Biochemist: Which surface does this minibinder cover? The target is an AMP-activated protein kinase glycogen-binding domain-containing protein from Caldicellulosiruptor.

Target: MKYRFECTFLEAERVYLEIISEKTGKKYIPMTRGDDSFVCELDLNPSDIYRYIFVIDDNIRLIDWAAPFTLPTEDGQIFSCIAINANGEILTYDFEPSIYVKDFSFCNDTVESGKLIYKRAFSRKDEKVCVRIEYKDVLGFHQSSILWYKPNGEFFVQSSGIVWSDDEGMDNITEWHYIQISDEMPTGKWKVKFFIDGLYILEDYFVITPSVYGIESGILKTNV

Starting binder: MIKLKVEIEAGNTDKIYEIIELVDGEIYLKPKKKDGKFYVVLILEVDEDDEELIEKIKEIVER

Here is the predicted structure of the unmutated complex.
């Protein structure tokens, strides 16, 4: 059957489809830029399972929100899936998958405690920049992803997680993402972009300040 | 006809594929987490009198 793959990450220079068939193995297929999306079309065989993911600029991995279903793997990865029976019918969930973002906040730690502090300004004295995400009405397996961007706009890293529920939708699923603060991370305004299942949800920012901001600034200006 | 439910570790797509080849009826999926591992519950419409099919499915799942 002909199947059309679409990736709406138009900011990309290149998008590849990484697709793995149980029968025929792995392929890495360049997608063609269209007006609203990168696309490719493949003939998929019946009696097979395809796992796939979009590989964006060789360093970003996003699944497809339009996929029939989603499977995590034991190594912590997650894939979009198309399973086709002998009659050419595509397997689906017996429910409508869902996920809603209730809260997205920068904080100092990945633990629900009395010492949890919500903030947007971090220094090199902080160990990490954390994001706390609260979800509701979660049904199915979902990929959460944050793309972290340096102040100069350069892509830094992707963080990803698996958010899921096996029944009825859950109101208080909390997930944390973080990056470690290191000497390599420039000071200034950092940007994050948040995706669920490859769908763009929001963007936000945080600031990394000099360690001893006022004192170092004064020293640099007044030192001989 | 019954709805046979089988639990397969989510990474075992080979087992899912083998069951898809055996079952002519509708197949649905549900997620599950058990003992820190992700599972998929396959919901299979099968003839309760087809004892050979049901036994083959159980053998694949428990392999």
């Amino acid at each position: 059957m002909k199947y059309r793959f679409e990736c709406t990450f138009l900011e990309a220079e290149r998008v590849y489809l990484e697709i793995i068939s149980e029968k025929t193995g792995k392929k890495y297929i360049p997608m063609t830029r269209g007006d609203d999306s990168f696309v490719c079309e493949l003939d998929l065989n019946p009696s097979d399972i395809y796992r796939y993911i979009f590989v964006i600029d060789d360093n970003i991995r996003l699944i497809d929100w339009a996929a029939p279903f989603t499977l995590p793997t034991e190594d912590g990865q997650i894939f979009s899936c198309i399973a086709i029976n002998a009659n050419g019918e595509i397997l689906t969930y017996d429910f409508e998958p869902s996920i809603y973002v209730k809260d997205f906040s920068f904080c100092n730690d990945t633990v629900e405690s009395g010492k949890l502090i919500y903030k947007r300004a971090f220094s090199r004295k902080d160990e990490k920049v954390c994001v706390r995400i609260e979800y509701k009405d979660v049904l199915g397996f979902h990929q959460s992803s944050i793309l972290w961007y340096k102040p100069n706009g350069e892509f830094f890293v992707q963080s990803s997680g698996i958010v899921w529920s096996d029944d009825e939708g859950m109101d208080n699923i909390t997930e944390w993402h973080y990056i470690q603060i290191s000497d390599e991370m420039p000071t200034g305004k950092w940007k994050v972009k948040f995706f669920i299942d490859g769908l763009y949800i929001l963007e936000d920012y945080f600031v990394i300040t000099p360690s001893v901001y006022g004192i170092e600034s004064g020293i640099l200006k007044t030192n001989v | 006809m019954i709805k046979l439910k089988v639990e397969i570790e989510a990474g075992n797509t080979d087992k899912i594929y083998e069951i898809i080849e055996l079952v002519d009826g509708e197949i649905y999926l549900k997620p599950k987490k058990k003992d820190g591992k992700f599972y998929v519950v396959l919901i299979l419409e099968v003839d309760e009198d087809d004892e050979e099919l049901i036994e083959k499915i159980k053998e694949i799942v428990e392999r």

Structural biologist: It covers strands and loops where hydrophobic side chains lie among acidic ones. The binder's first helix sits against target E22 and I49, its second strand runs past target L91 to F95, and its third reaches target P72, F141 and W164. All structures and binding effects here are predictions, and experiments might show otherwise.

Biochemist: The first round is T13L+P31Q+F38V. What do the original residues touch?

Structural biologist: Helix residue T13 hydrogen-bonds to target E22 and contacts R51. On the strands, P31 meets target F95, G140 and F141, and F38 meets target P72, F141, I162 and W164. The variant is expected to be a weaker binder. It has no reliable placement, so the cause is unclear.

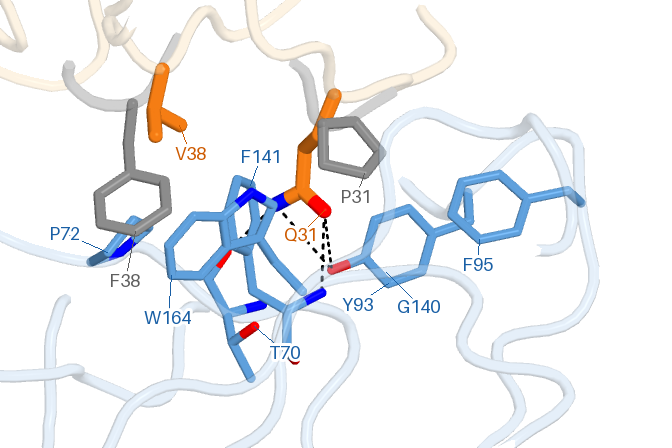
P31Q+F38V, with old side chains gray, new ones orange, and target residues including F95, F141 and W164 blue. Here and below, any dashes link polar atoms that lie close in one sampled model; the description keeps to bonds found in a majority of the models.

Biochemist: What about A10Y+P31H+I43R?

Structural biologist: Loop residue A10 rests on target P72, P31 lies against target F95 and F141, and third-strand I43 grazes target D94. These changes are expected to reduce affinity. The pose is uncertain, though both rounds so far replace proline with something larger and more polar.

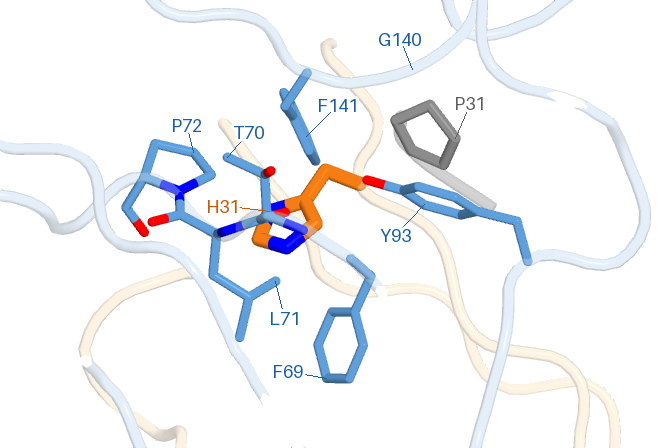
P31H, overlaid on the earlier pose, near target F69, Y93 and F141.

Biochemist: And A10I+K30W?

Structural biologist: A10 touches target P72, and second-strand K30 lies along target D94 and F95. A weaker binder is expected, without a dependable pose. Losing a positive charge beside aspartate may contribute.

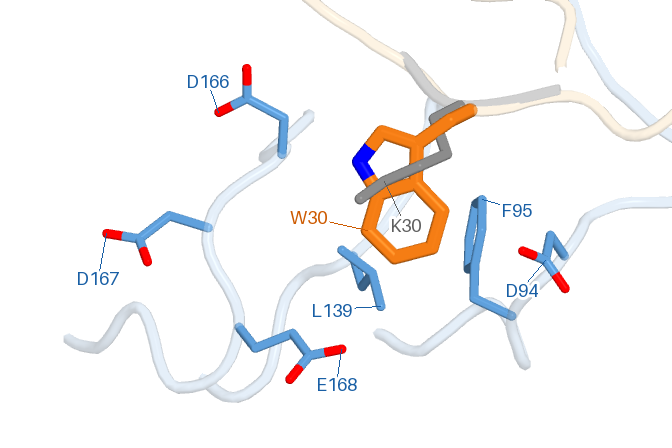
K30W near target D94, F95 and D167.

Biochemist: How does A10V+Y17H+K33I fare?

Structural biologist: Besides A10, this alters helix residue Y17, against target E22, K23, S47 and D48, and second-strand K33, against target W164. Predicted affinity is about the same. V10 retains target P72, H17 hydrogen-bonds to the target's S47 backbone, and I33 adds target F141 and D166. Contacts lost elsewhere may offset these gains.

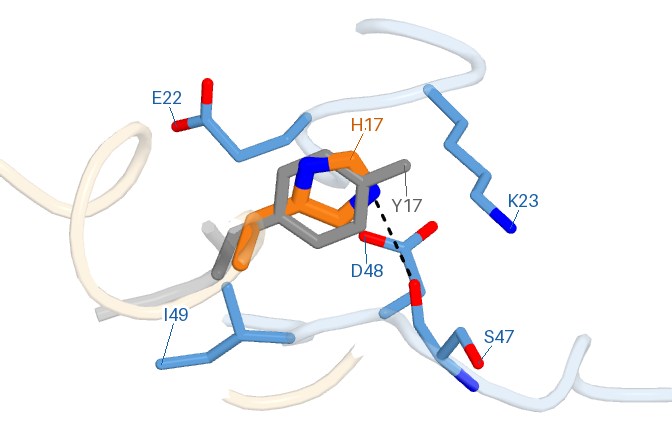
Y17H near target E22, K23 and S47.

Biochemist: And just A10V+K33I?

Structural biologist: The original residues meet target P72 and W164, respectively. Affinity is again expected to hold steady, so the start remains the baseline. V10 adds target T73 and I33 adds target D166, while contacts with target I49 and I162 disappear. Comparing these two rounds suggests Y17H matters little.

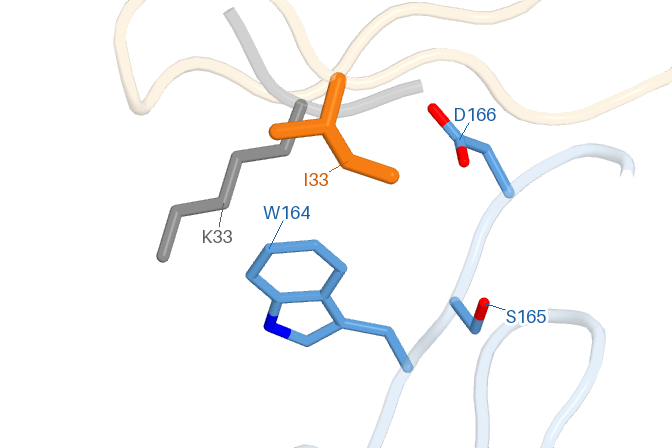
K33I beside target W164, S165 and D166.

Biochemist: What does E21I+Y28L do?

Structural biologist: Helix residue E21 only brushes target K23 and S47, and second-strand Y28 leans on target D94. The pair is expected to enhance affinity greatly and becomes the baseline. I21 skims target S47 and L28 keeps target D94, while binder I20 and I43 settle against those same residues, respectively. Such modest shifts don't explain so large a gain.

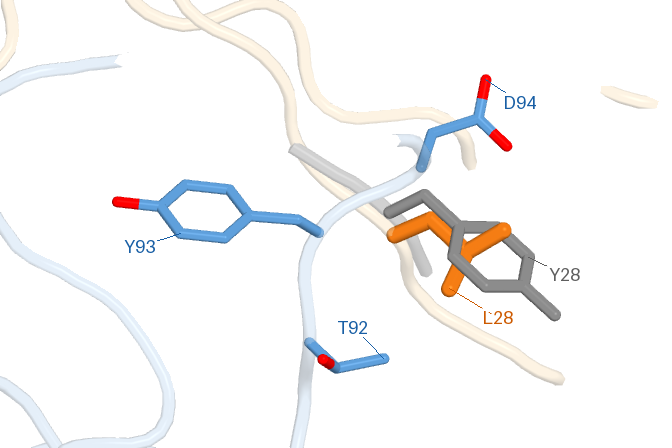
Y28L beside target T92, Y93 and D94.

Biochemist: From there, D24K+F38K?

Structural biologist: Loop residue D24 hydrogen-bonds through its backbone to target N87, and F38 covers target P72, F141, I162 and W164. This is expected to be a much stronger binder, and both changes carry forward. K24 keeps the bond, and K38 loses only target I162. Binder G25 gains a backbone bond to target N85, and V40 reaches target F141. The added positive charge may suit this acidic target, with lysine's hydrocarbon stem preserving packing.

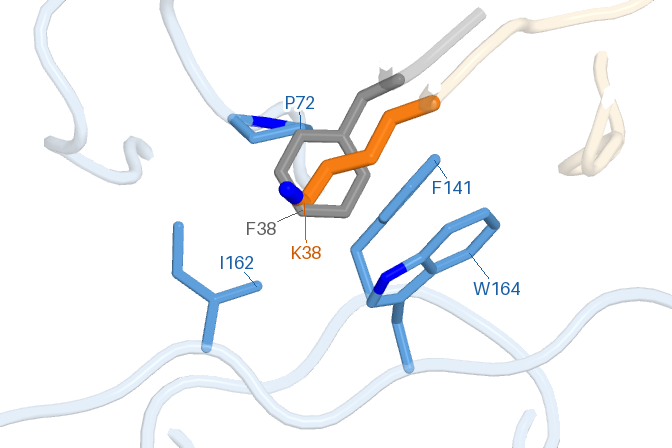
F38K among target P72, F141, I162 and W164.

Biochemist: What happens with L28Y+K38N?

Structural biologist: L28 contacts target D94, and K38 spans target P72, F141 and W164. The changes are expected to reduce affinity sharply. No trustworthy pose emerges; asparagine may be too short and polar for that patch, but the restored tyrosine could also be responsible.

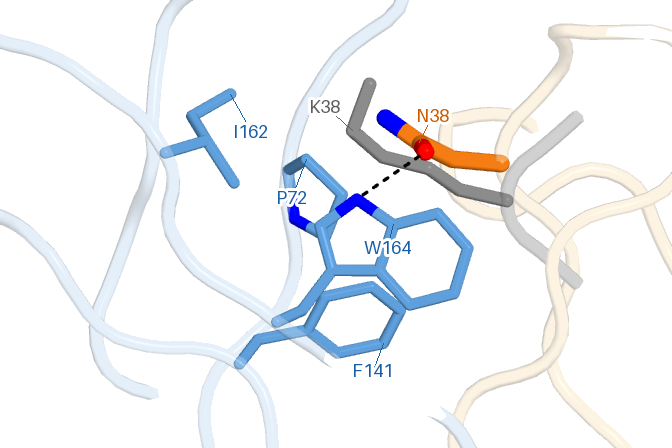
K38N near target P72, F141 and W164.

Biochemist: And P31N+K32H, in the second strand?

Structural biologist: P31 now nestles against target F95, F141 and D166, while K32 hardly reaches target W164, D166 and E168. A far weaker binder is expected. Its placement is unresolved, but polar asparagine plausibly suits the aromatic patch less than proline does.

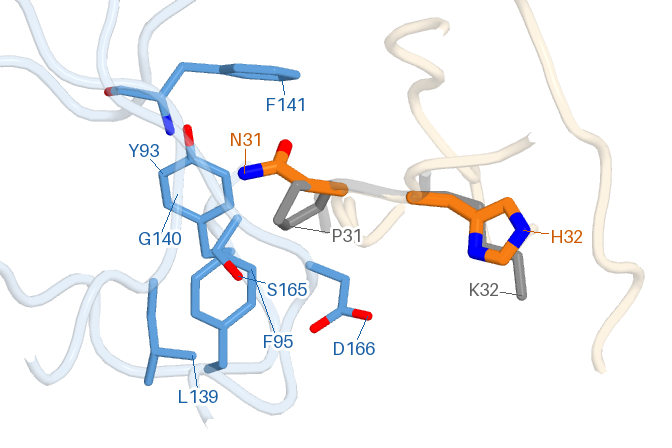
P31N+K32H near target F95, F141 and D166.

Biochemist: What of I16A+G25L?

Structural biologist: Helix residue I16 touches target I49, and loop residue G25 has its backbone bond to target N85. This pair is expected to reduce affinity greatly, with no clear bound arrangement. Alanine may sacrifice packing, or leucine may strain a turn that needs glycine.

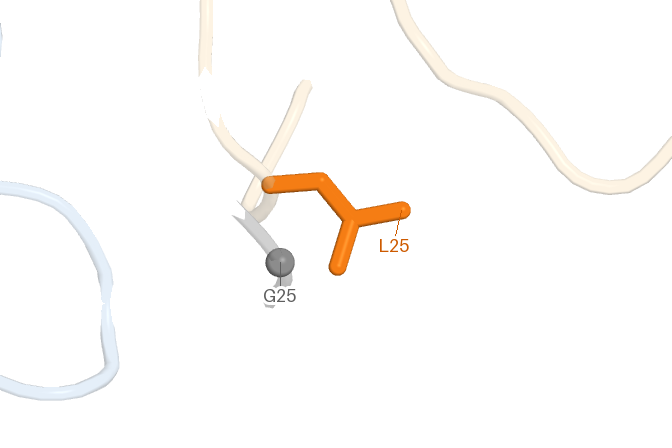
G25L, with no target residue close enough to draw.

Biochemist: How about G25N+K30Y+K32N?

Structural biologist: G25 bonds to target N85, K30 touches target F95 and forms a salt bridge with D167, and K32 is peripheral. The variant is expected to be a much weaker binder. Its contacts are uncertain, but removing two lysines near an acidic loop could hurt, as could replacing glycine.

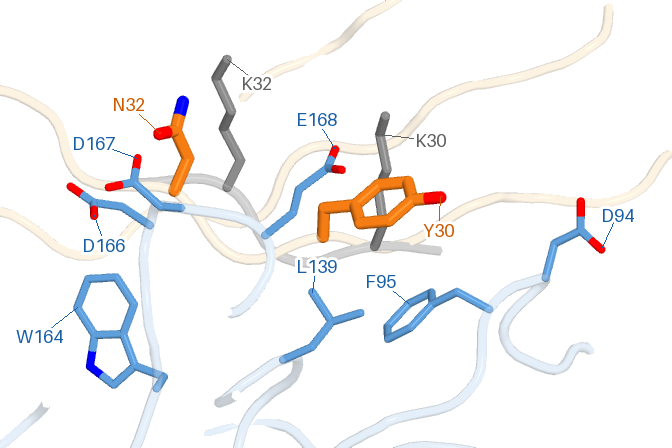
K30Y+K32N near target F95, D166, D167 and E168.

Biochemist: And I16Y+P31Y+K32Y?

Structural biologist: I16 meets target I49, P31 meets target F95, F141 and D166, and K32 skirts the target's W164 loop. The tyrosines are expected to reduce affinity substantially. Without a credible pose, crowding is only a guess.

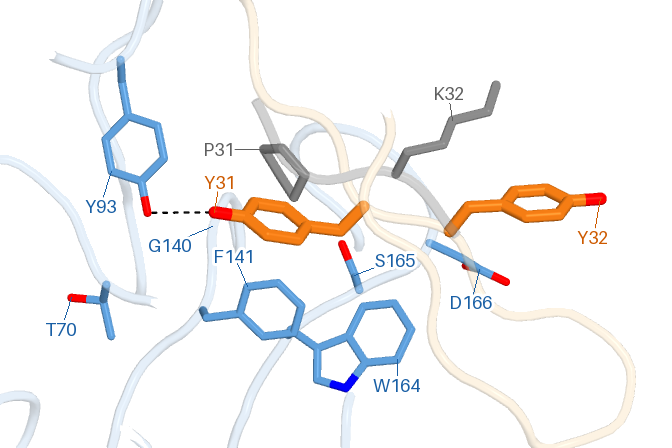
P31Y+K32Y near target Y93, F141 and W164.

Biochemist: What does restoring two starting residues, L28Y+K38F, do?

Structural biologist: L28 sits on target D94, and K38 on target P72, F141 and W164. This is expected to be a far weaker binder. Y28 keeps target D94 and F38 regains target I162, but binder K33 loses a backbone bond to target D166 and V40 leaves target F141. Since I21 and K24 remain, at least one of positions 28 and 38 appears to matter greatly.

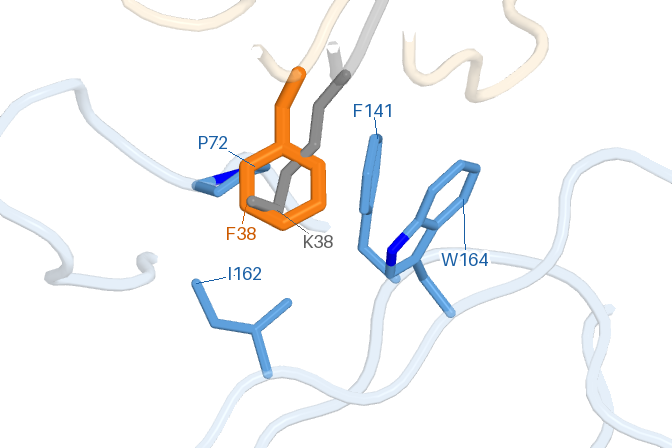
K38F among target P72, F141, I162 and W164.

Biochemist: In the helix, what about Y17R+I20W?

Structural biologist: Y17 contacts target E22, K23 and D48, and I20 contacts target S47 and L91. Together the changes are expected to reduce affinity steeply. The binder cannot be placed reliably; tryptophan may be too bulky, though arginine's effect isn't separable.

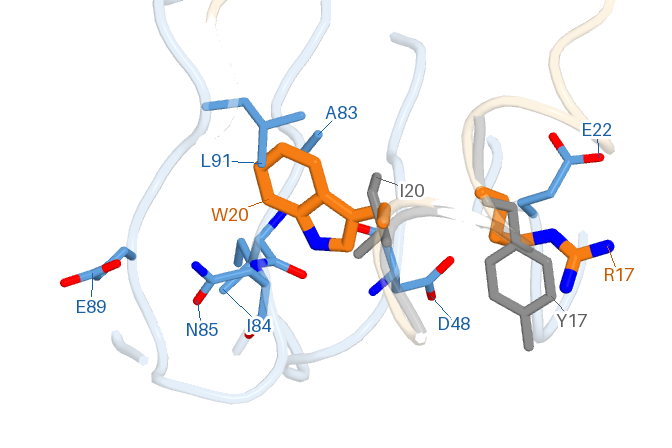
Y17R+I20W, overlaid on the earlier pose, near target E22, D48, N85 and L91.

Biochemist: And T13L+I20L+L29I?

Structural biologist: T13 bonds to target E22 and touches I49, while I20 meets target S47 and L91. Second-strand L29 contacts target F69 and Y93 and pairs backbones with T92 and D94. Expected affinity is essentially unchanged, and the baseline stays. L13 loses the hydrogen bond, L20 shifts toward target I49 and A83 to N85, and I29 preserves the pairing. These sites seem to tolerate aliphatic replacements.

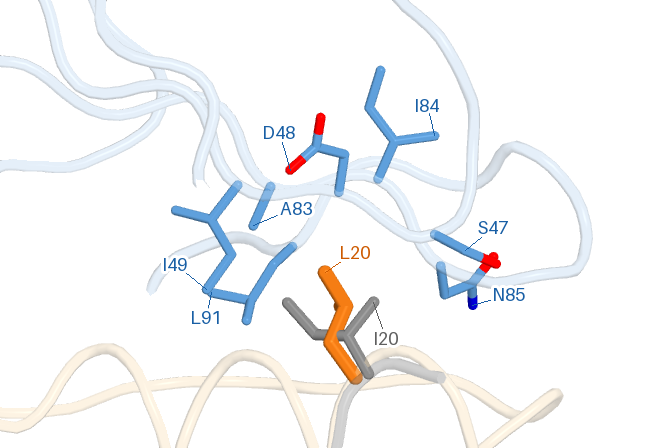
I20L near target I49, A83, N85 and L91.

Biochemist: What comes of Y17V+I21E+L28K?

Structural biologist: Y17 lies against target E22, K23 and D48, I21 grazes target S47, and L28 touches target D94. The result is expected to be a stronger binder and becomes the baseline. V17 exchanges target K23 for I49, E21 forms a salt bridge with that lysine, and K28 contacts target Y93 and D94. The smaller valine may free the target lysine to pair with glutamate, but no change is isolated.

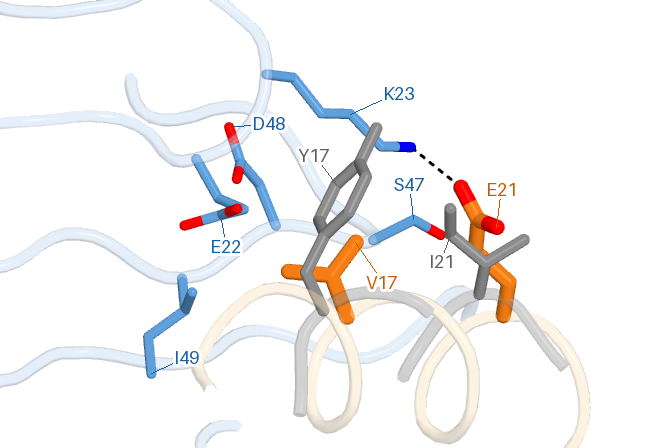
Y17V+I21E near target E22, K23 and I49.

Biochemist: And T13K+V17W+I43K?

Structural biologist: T13 bonds to target E22 and touches I49, V17 meets target E22, D48 and I49, and I43 rests on target D94. This set is expected to reduce affinity greatly. K13 and K43 form salt bridges with target E22 and D94, respectively, and W17 adds target K23. However, K13 approaches target R51, binder D14 loses its backbone bond to target E22 and faces its charge, and I16 leaves target I49. Repulsion and disturbed packing may outweigh the bridges.

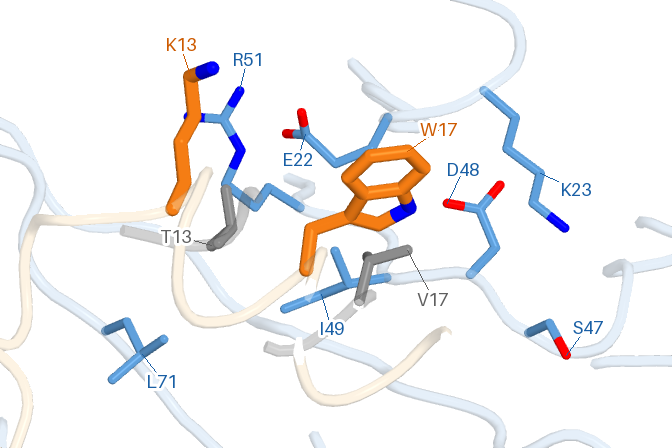
T13K+V17W near target E22, I49 and R51.

Biochemist: Which design is best overall?

Structural biologist: The baseline from round sixteen, which differs from the start by Y17V+D24K+Y28K+F38K. It is expected to be a much stronger binder than the start, and its interface is predicted with confidence.

Final binder: MIKLKVEIEAGNTDKIVEIIELVKGEIKLKPKKKDGKKYVVLILEVDEDDEELIEKIKEIVER

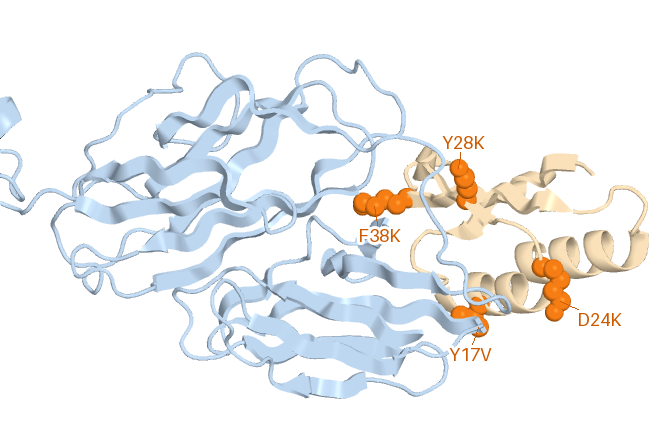
The final complex, with the target pale blue, the binder pale orange, and side chains differing from the start as orange spheres.

Biochemist: What does this target want from a binder?

Structural biologist: The predictions favor a strand paired with target T92 and D94, with leucine or isoleucine at binder position 29 and proline at 31 against target F95 and F141. They favor lysines at binder 24, 28, 30 and 38, with K38 lying across target P72, F141 and W164; leucine also serves at 28. In the helix, they favor threonine at 13 bonding to target E22, aliphatic residues at 16, 17 and 20 around target I49 and L91, and glutamate at 21 facing target K23.

They disfavor restoring aromatics at binder 28 and 38 together, and sets that replace G25, K30 or P31, put tryptophan at 17 or 20, or bring lysine near target R51. Because these changes came in groups, each single-position preference remains an inference.